Interviewer: The target is a DUF4426 domain-containing protein from Gammaproteobacteria, with this sequence: MNPAPVTRKLAGVMLALVLCQFGQAEQSVEVGGYTVHYSVVPSTFLQPSVAARHNIVRANNRAVITIAARHERSMKPPSQISGSFTNLLSQKIALEFKQIVEGDARYFIAAFLYTSEEPLTFRIQLHLADGPKSVTFKQAVYAL

The starting design is a 72-residue minibinder: SEAHRFSIAQLVAIIEIVAALRKGDVDKARRLLEEHRRSGRRPLTKEDFEYYLDFQPDPEIARKYLKDLFGQ

Modelled complex:
């Protein structure tokens, strides 16, 4: 048995990397020069008129995911978004995003059916200025 | 309550402000809040953020700095 100092240092680096990954639950990610914010809330967070305008049903079993991407140098917003989530049964459900434009700001929102507190894995694809990028995150939707 | 129902623009402002608070960047959070105030929409209150955070993972860091944002 010959424990090398390099082996000990590599083990320490791997532990640090794992700890850094656990600290990344910030509901945003830096990708392609953009800061991409993502959030999932119950559909009942939306004002009734806003939900109706966008054909979103406000109900206890429906949630909305919101994606907002900003670039510090005011580059073009994402030109396209697509995505899906998987549930605990490994079922993949596509998200149908709608683009909301307010002045020069663009947001993407999608409504979906959910079961309270079930963790979901979201995979979102964005077409940014320098090409397609992916964002993956896990989140449960909490009902009131 | 009806006071905690949002337009999409308000929801996005909350999302971005909370993201700044999670990083401890209260100055950025204050600038974003001021930007929202200038938009002419209903002002966001501390209670709006607390309600939003009830539905978010790991809210404690954001709740900590929320007090600094509204504690002036």
């Amino acid at each position: 048995m010959n424990p090398a100092p390099v082996t000990r240092k590599l083990a320490g680096v791997m532990l640090a990397l794992v700890l850094c990954q656990f600290g990344q639950a910030e509901q945003s990610v830096e990708v392609g020069g953009y800061t991409v914010h993502y959030s999932v809330v119950p559909s009942t967070f939306l004002q009734p008129s806003v939900a109706a305008r966008h054909n979103i049903v406000r109900a206890n079993n429906r949630a909305v995911i919101t994606i907002a991407a900003r670039h510090e140098r005011s580059m073009k917003p994402p030109s396209q978004i697509s995505g899906s989530f998987t549930n605990l049964l490994s079922q993949k459900i596509a998200l149908e995003f709608k683009q909301i434009v307010e002045g020069d700001a663009r947001y993407f929102i999608a409504a979906f059916l959910y079961t309270s507190e079930e963790p979901l894995t979201f995979r979102i694809q964005l077409h940014l200025a320098d090409g397609p990028k992916s964002v993956t995150f896990k989140q449960a939707v909490y009902a009131l | 309550s009806e006071a905690h129902r949002f337009s999409i623009a308000q929801l996005v402002a909350i999302i971005e402000i909370v993201a700044a608070l999670r990083k401890g960047d209260v100055d950025k959070a204050r600038r974003l809040l001021e930007e929202h105030r200038r938009s002419g929409r209903r002002p966001l209150t501390k209670e709006d953020f607390e309600y939003y955070l009830d539905f978010q993972p790991d809210p404690e860091i954001a709740r900590k700095y929320l007090k600094d944002l509204f504690g002036q």

Where do they meet?

Designer: The binder's first and third helices and nearby loops cover target strands bearing His37, Ser39, Val41 and Tyr107, and an adjoining stretch that includes Phe45 and Gln47. All structures and outcomes here are computed, and none is confirmed by experiment.

Interviewer: Would the binder bind better or worse after V12L?

Designer: Worse, the prediction says, so the starting design remains our reference. Either side chain, in the first helix, rests on the target's Tyr107, but the binder's Ile8 loses target Ile109. The larger leucine may disturb neighboring packing.

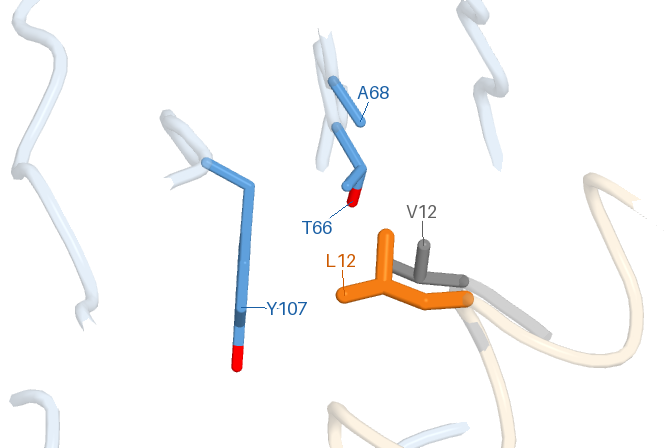
V12L near target Thr66, Ala68 and Tyr107, with the old side chain gray, the new one orange and target residues blue. Only one of the repeated predictions is pictured each time, with dashes for its possible hydrogen bonds; only those that persist from model to model count as bonds in the text.

Interviewer: True or false: R5E with A9P strengthens binding.

Designer: True, predicted binding improves, and this mutant becomes the reference. The binder's loop residue Arg5 sits near the target's like-charged Arg58, whereas glutamate forms a salt bridge with it and adds contact with Pro48. In the first helix, Pro9 packs against target Glu102 and Tyr107, which alanine only grazes. Either mutation could be responsible.

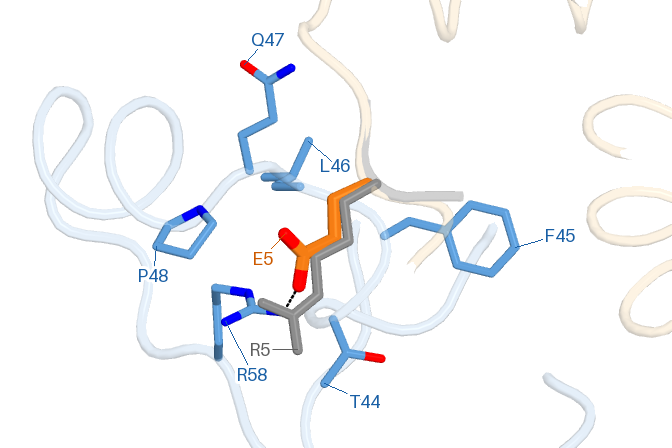
R5E beside target Gln47, Pro48 and Arg58.

Interviewer: Gain, loss or no change from F6M?

Designer: A predicted loss. This loop position keeps its backbone hydrogen bonds to target Phe45 and Gln47, and still leans on Phe45. The binder's Pro57 loses target Tyr142, but the local contacts offer no clear explanation.

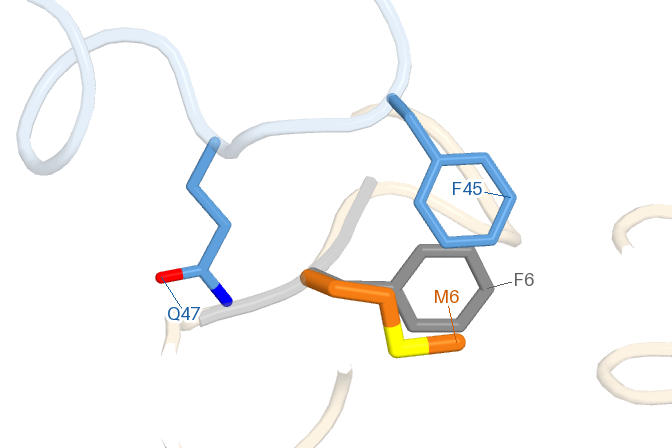
F6M beside target Phe45 and Gln47.

Interviewer: Better or worse after E5W and F55I?

Designer: Much worse, in the model. Tryptophan keeps target Gln47 and Pro48 but cannot form the salt bridge to Arg58. In the third helix, Ile55 trades target Ala143 for Val41. Losing the charge pair plausibly hurts, though the two effects cannot be separated.

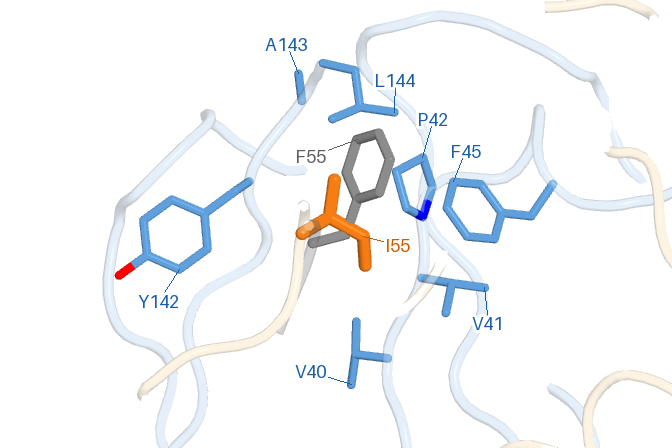
F55I among target Val41, Pro42, Phe45, Ala143 and Leu144.

Interviewer: True or false: F55H alone strengthens binding.

Designer: True, as predicted, and it is the new reference. Histidine keeps target Pro42, Phe45 and Ala143, and in this model exchanges Leu144 for Tyr142. A smaller, more polar ring may suit this spot by the end of the target chain.

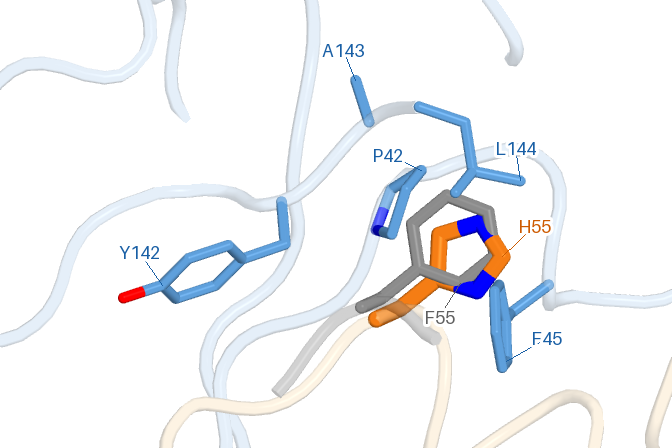
F55H among target Pro42, Phe45, Tyr142, Ala143 and Leu144.

Interviewer: Gain, loss or no change from K28E with Y51F?

Designer: A computed loss. Position 28, in the second helix, has no steady target contact either way. Phe51, in the third, keeps target Phe45 and adds Leu144, while the binder's Pro57 loses Gln139. The missing hydroxyl or the reversed charge might matter, but the contacts don't settle it.

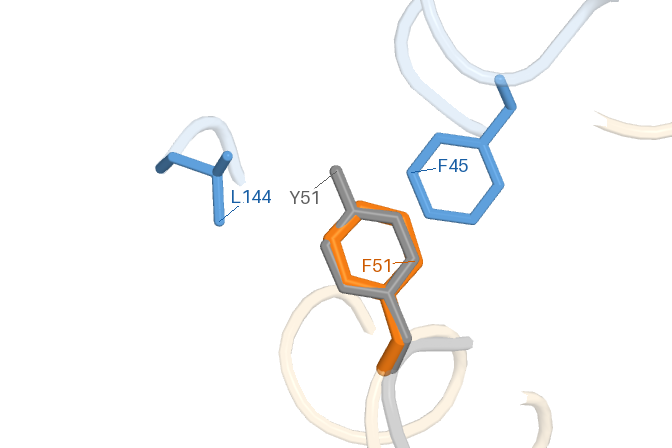
Y51F beside target Phe45 and Leu144.

Interviewer: Better or worse after E2S, Q10E, E16I and R22Y together?

Designer: Better, by prediction, and all four enter the reference. In the first helix, Ile16 gives up glutamate's salt bridge to target Arg70 but still packs against it and His37, perhaps favoring their nonpolar surfaces. Tyr22 stays on target Gln27, without arginine's hydrogen bond to the Ala25 backbone. Positions 2 and 10 have little or no target contact before or after. No single mutation can claim the gain.

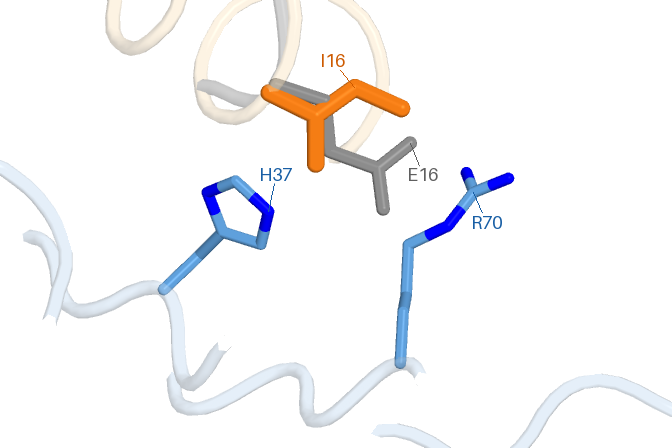
E16I beside target His37 and Arg70.

Interviewer: True or false: Y51V with P57L strengthens binding.

Designer: False; modelled binding gets much weaker. Val51 still reaches target Phe45, though the binder's Tyr52 no longer does. In the loop after the third helix, Pro57 lies against target Gln139 and Tyr142, while leucine merely brushes Gly23 and Ala25. Losing an aromatic ring and a loop-stiffening proline could both contribute.

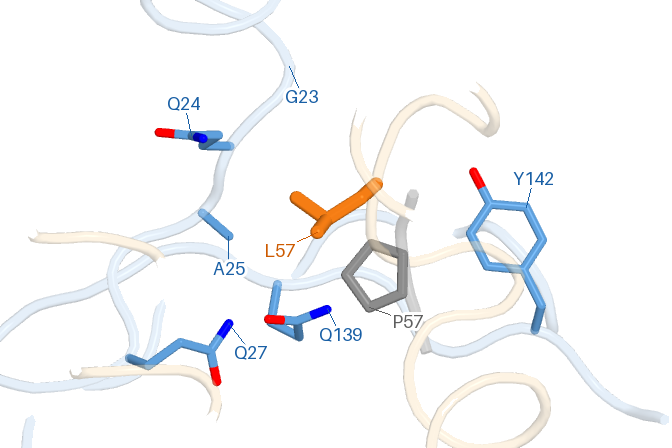
P57L with target Gly23, Ala25, Gln139 and Tyr142.

Interviewer: Gain, loss or no change from F6V?

Designer: No real change is predicted, so Phe6 stays. Valine preserves the backbone bonds to target Phe45 and Gln47 and the packing on Phe45. A ring seems unnecessary here, although methionine's result shows that not every hydrophobic side chain serves.

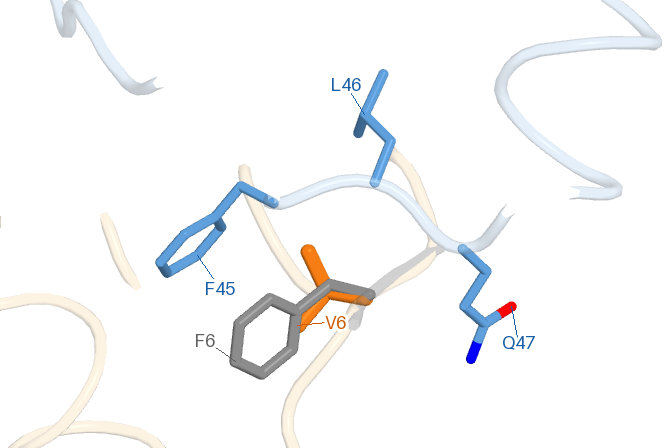
F6V beside target Phe45, Leu46 and Gln47.

Interviewer: Better or worse after E10A, Y52F, D58F and I61M?

Designer: Worse, going by the model. Phe52, in the third helix, keeps target Val41 and Phe45 but lacks the hydroxyl that bonds to Ser39. Ala10 loses a faint touch on target Gln47, and binder positions 58 and 61 make no steady contact either way. The lost hydrogen bond is a likely cause, though it isn't isolated.

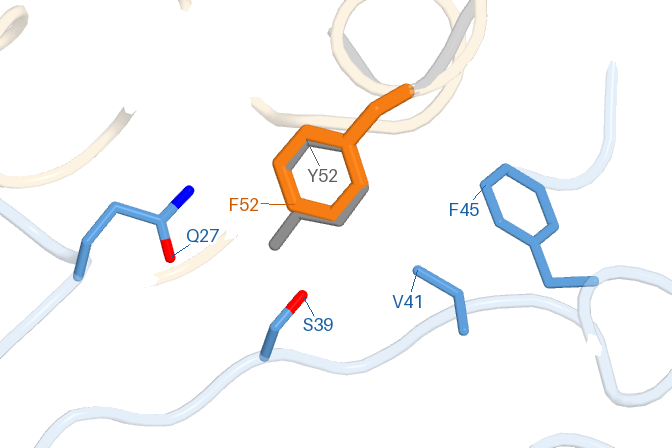
Y52F near target Ser39, Val41 and Phe45.

Interviewer: True or false: F6Y with S7H strengthens binding.

Designer: False; binding is expected to weaken. Tyr6 keeps phenylalanine's contacts, and its loop neighbor His7 packs against target Gln47 and Val50, which serine hardly reaches. The added contact leaves the decline unexplained.

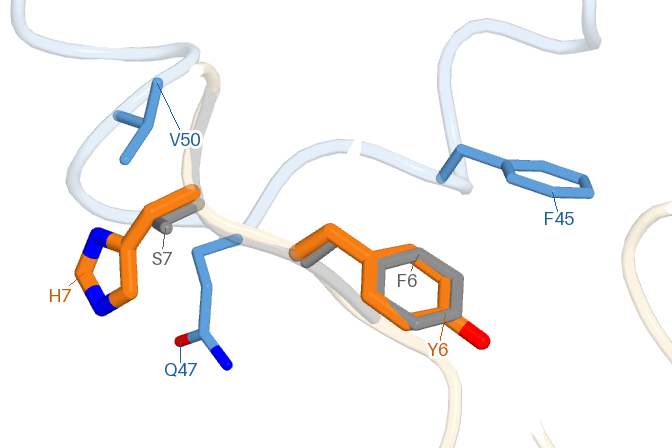
F6Y and S7H beside target Phe45, Gln47 and Val50.

Interviewer: Gain, loss or no change from Q56Y?

Designer: A large predicted loss. The binder's loop residue Gln56 hydrogen-bonds to target Gln27 and the backbone of Val40. Tyrosine keeps only the Gln27 bond, and its neighbors His55 and Pro57 lose target Ala143 and Gln139, respectively. Glutamine's slim amide, both donor and acceptor, seems to fit where a bulky ring does not.

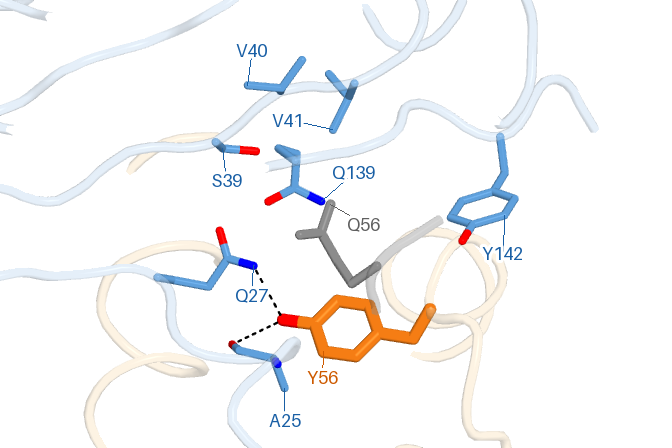
Q56Y near target Gln27, Val40 and Gln139.

Interviewer: Better or worse after H4Y?

Designer: Neither, it should be similar, and His4 stays. Both residues, in the binder's opening loop, only skim target Thr44 and Phe45, so there is probably little to change.

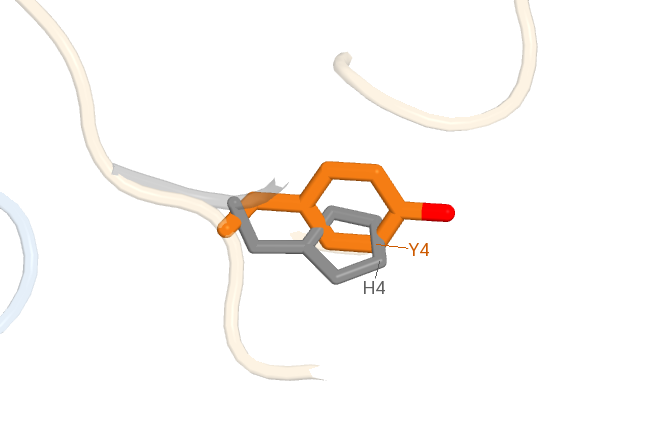
H4Y, with no target residue near enough to be drawn.

Interviewer: True or false: I16S with A19V strengthens binding.

Designer: False; computed binding falls sharply. Ser16 loses target Arg70 and scarcely reaches His37. One helical turn along, Val19 packs against target Gln27, Ser28 and His37 more than alanine does. Either lost packing at 16 or crowding at 19 could be the cause.

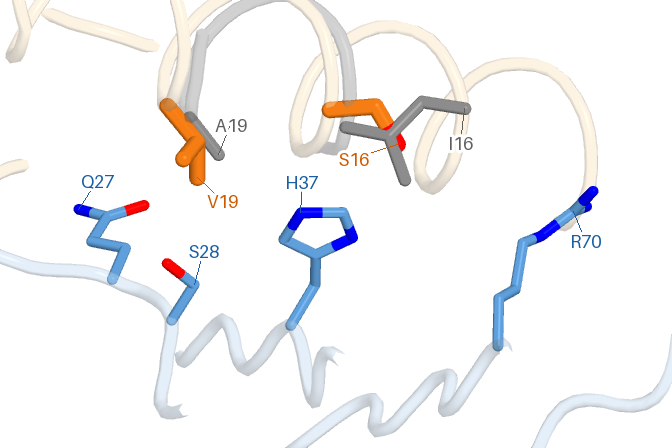
I16S and A19V near target Gln27, Ser28, His37 and Arg70.

Interviewer: Gain, loss or no change from L11Q with R41P?

Designer: A large loss in the prediction, and the binder docks differently. Leu11, in the first helix, lightly touches target Val41, Phe45, Leu46 and Thr66; glutamine instead packs on Leu46 and Gln47 and bonds to the Gln47 backbone. Pro41 loses the binder loop's salt bridge to target Glu102. A polar group in a largely hydrophobic spot, or a constrained loop, might cause the shift.

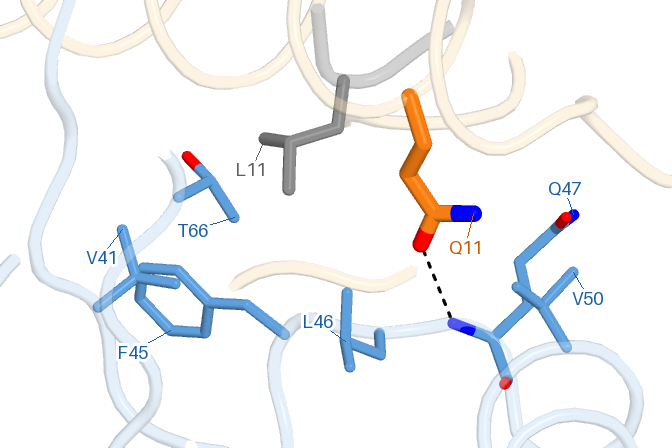
L11Q among target Val41, Phe45, Leu46 and Gln47.

Interviewer: Better or worse after E35L?

Designer: Worse, the model suggests. The second helix's Glu35 just reaches target Arg70, and leucine makes no steady contact. A loose charge attraction may be lost, though so faint a contact is thin evidence.

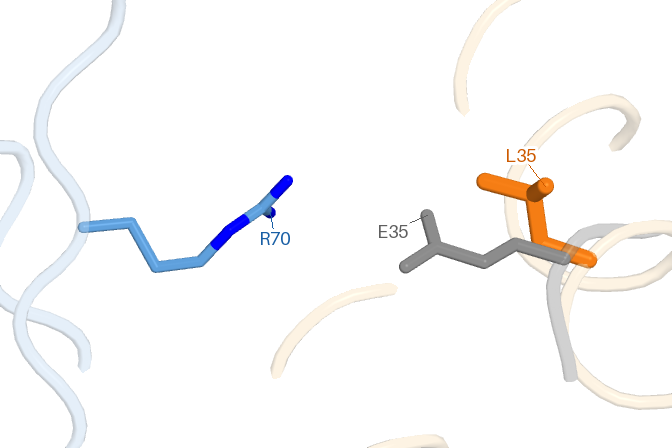
E35L near target Arg70.

Interviewer: True or false: F6E with I15L strengthens binding.

Designer: False; the prediction is far worse, with no reliable docking to show new contacts. In the reference, Phe6 lies on target Phe45, and the first helix's Ile15 on Ser39 and Thr66. A charge against Phe45 or altered branching at 15 could be responsible.

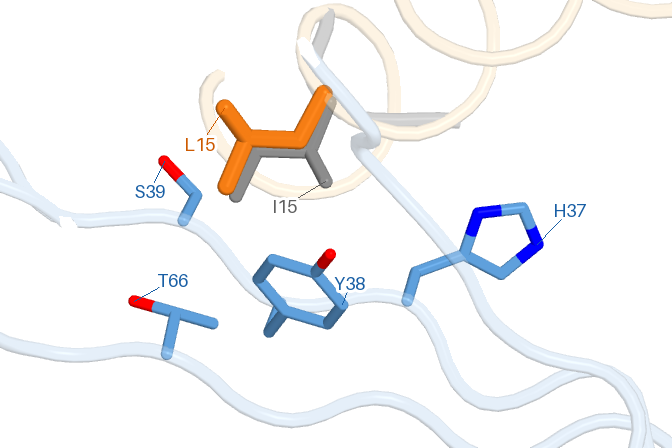
I15L laid onto the reference pose, near target His37, Ser39 and Thr66.

Interviewer: Gain, loss or no change from Q56F with P57S?

Designer: A large computed loss. Phe56 packs against target Gln27 and Gln139 but makes neither of glutamine's hydrogen bonds. Ser57 keeps target Tyr142 and loses Gln139. This agrees with Q56Y, though removing proline may also contribute.

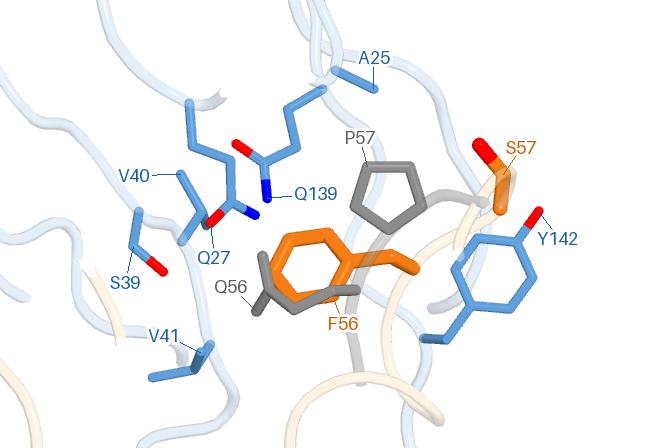
Q56F and P57S near target Gln27, Val40, Gln139 and Tyr142.

Interviewer: Better or worse after R41N?

Designer: Neither, it should bind similarly, so Arg41 stays. Asparagine gives up the salt bridge to target Glu102 and makes no steady contact. That bridge appears dispensable, so its loss alone is unlikely to explain the result of L11Q with R41P.

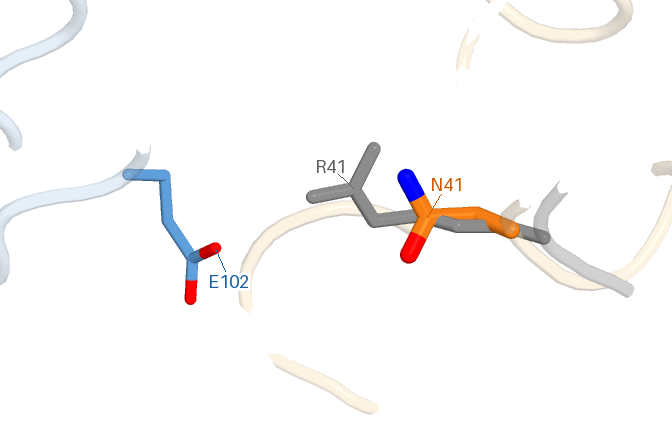
R41N near target Glu102.

Interviewer: Which design comes out best overall?

Designer: The one carrying E2S, R5E, A9P, Q10E, E16I, R22Y and F55H. It is predicted to bind far better than the start, with a confidently modelled interface. Its sequence is: SSAHEFSIPELVAIIIIVAALYKGDVDKARRLLEEHRRSGRRPLTKEDFEYYLDHQPDPEIARKYLKDLFGQ

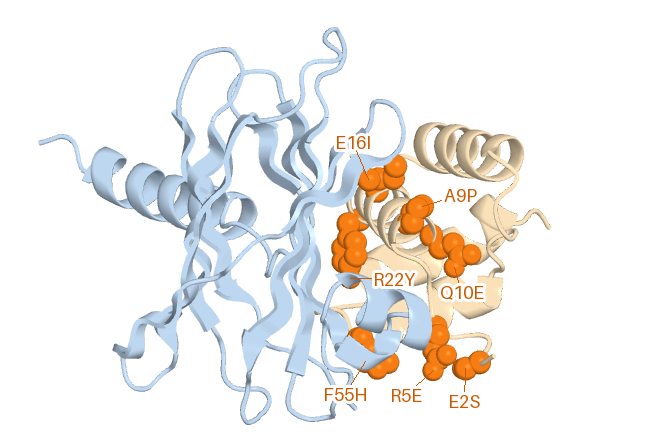
The final complex, with the target pale blue, the binder pale orange and side chains that differ from the start as orange spheres.

Interviewer: What does this target want from a binder?

Designer: The predictions favor an opening loop with Glu5 facing target Arg58, and phenylalanine or valine at 6, bonded through its backbone to target Phe45 and Gln47. Along the first helix, they favor nonpolar Ile8, Pro9, Val12, Ile15 and Ile16 against the target's strands. Further on, they favor Tyr51 and Tyr52 on target Phe45, with the Tyr52 hydroxyl reaching Ser39, then His55 near target Tyr142, Gln56 bonding to target Gln27 and Val40, and Pro57 against target Gln139 and Tyr142. The evidence is cleanest for binder positions 6, 12, 55 and 56, which are changed singly.

They disfavor aromatic rings at 56, methionine at 6, and leucine at 12 or 35. Less certainly, because other mutations come along, they disfavor charge at 6, polar residues at 11, serine at 16 and replacing Pro57. Binder positions 4 and 41 tolerate some change, and an extra contact does not by itself bring stronger predicted binding.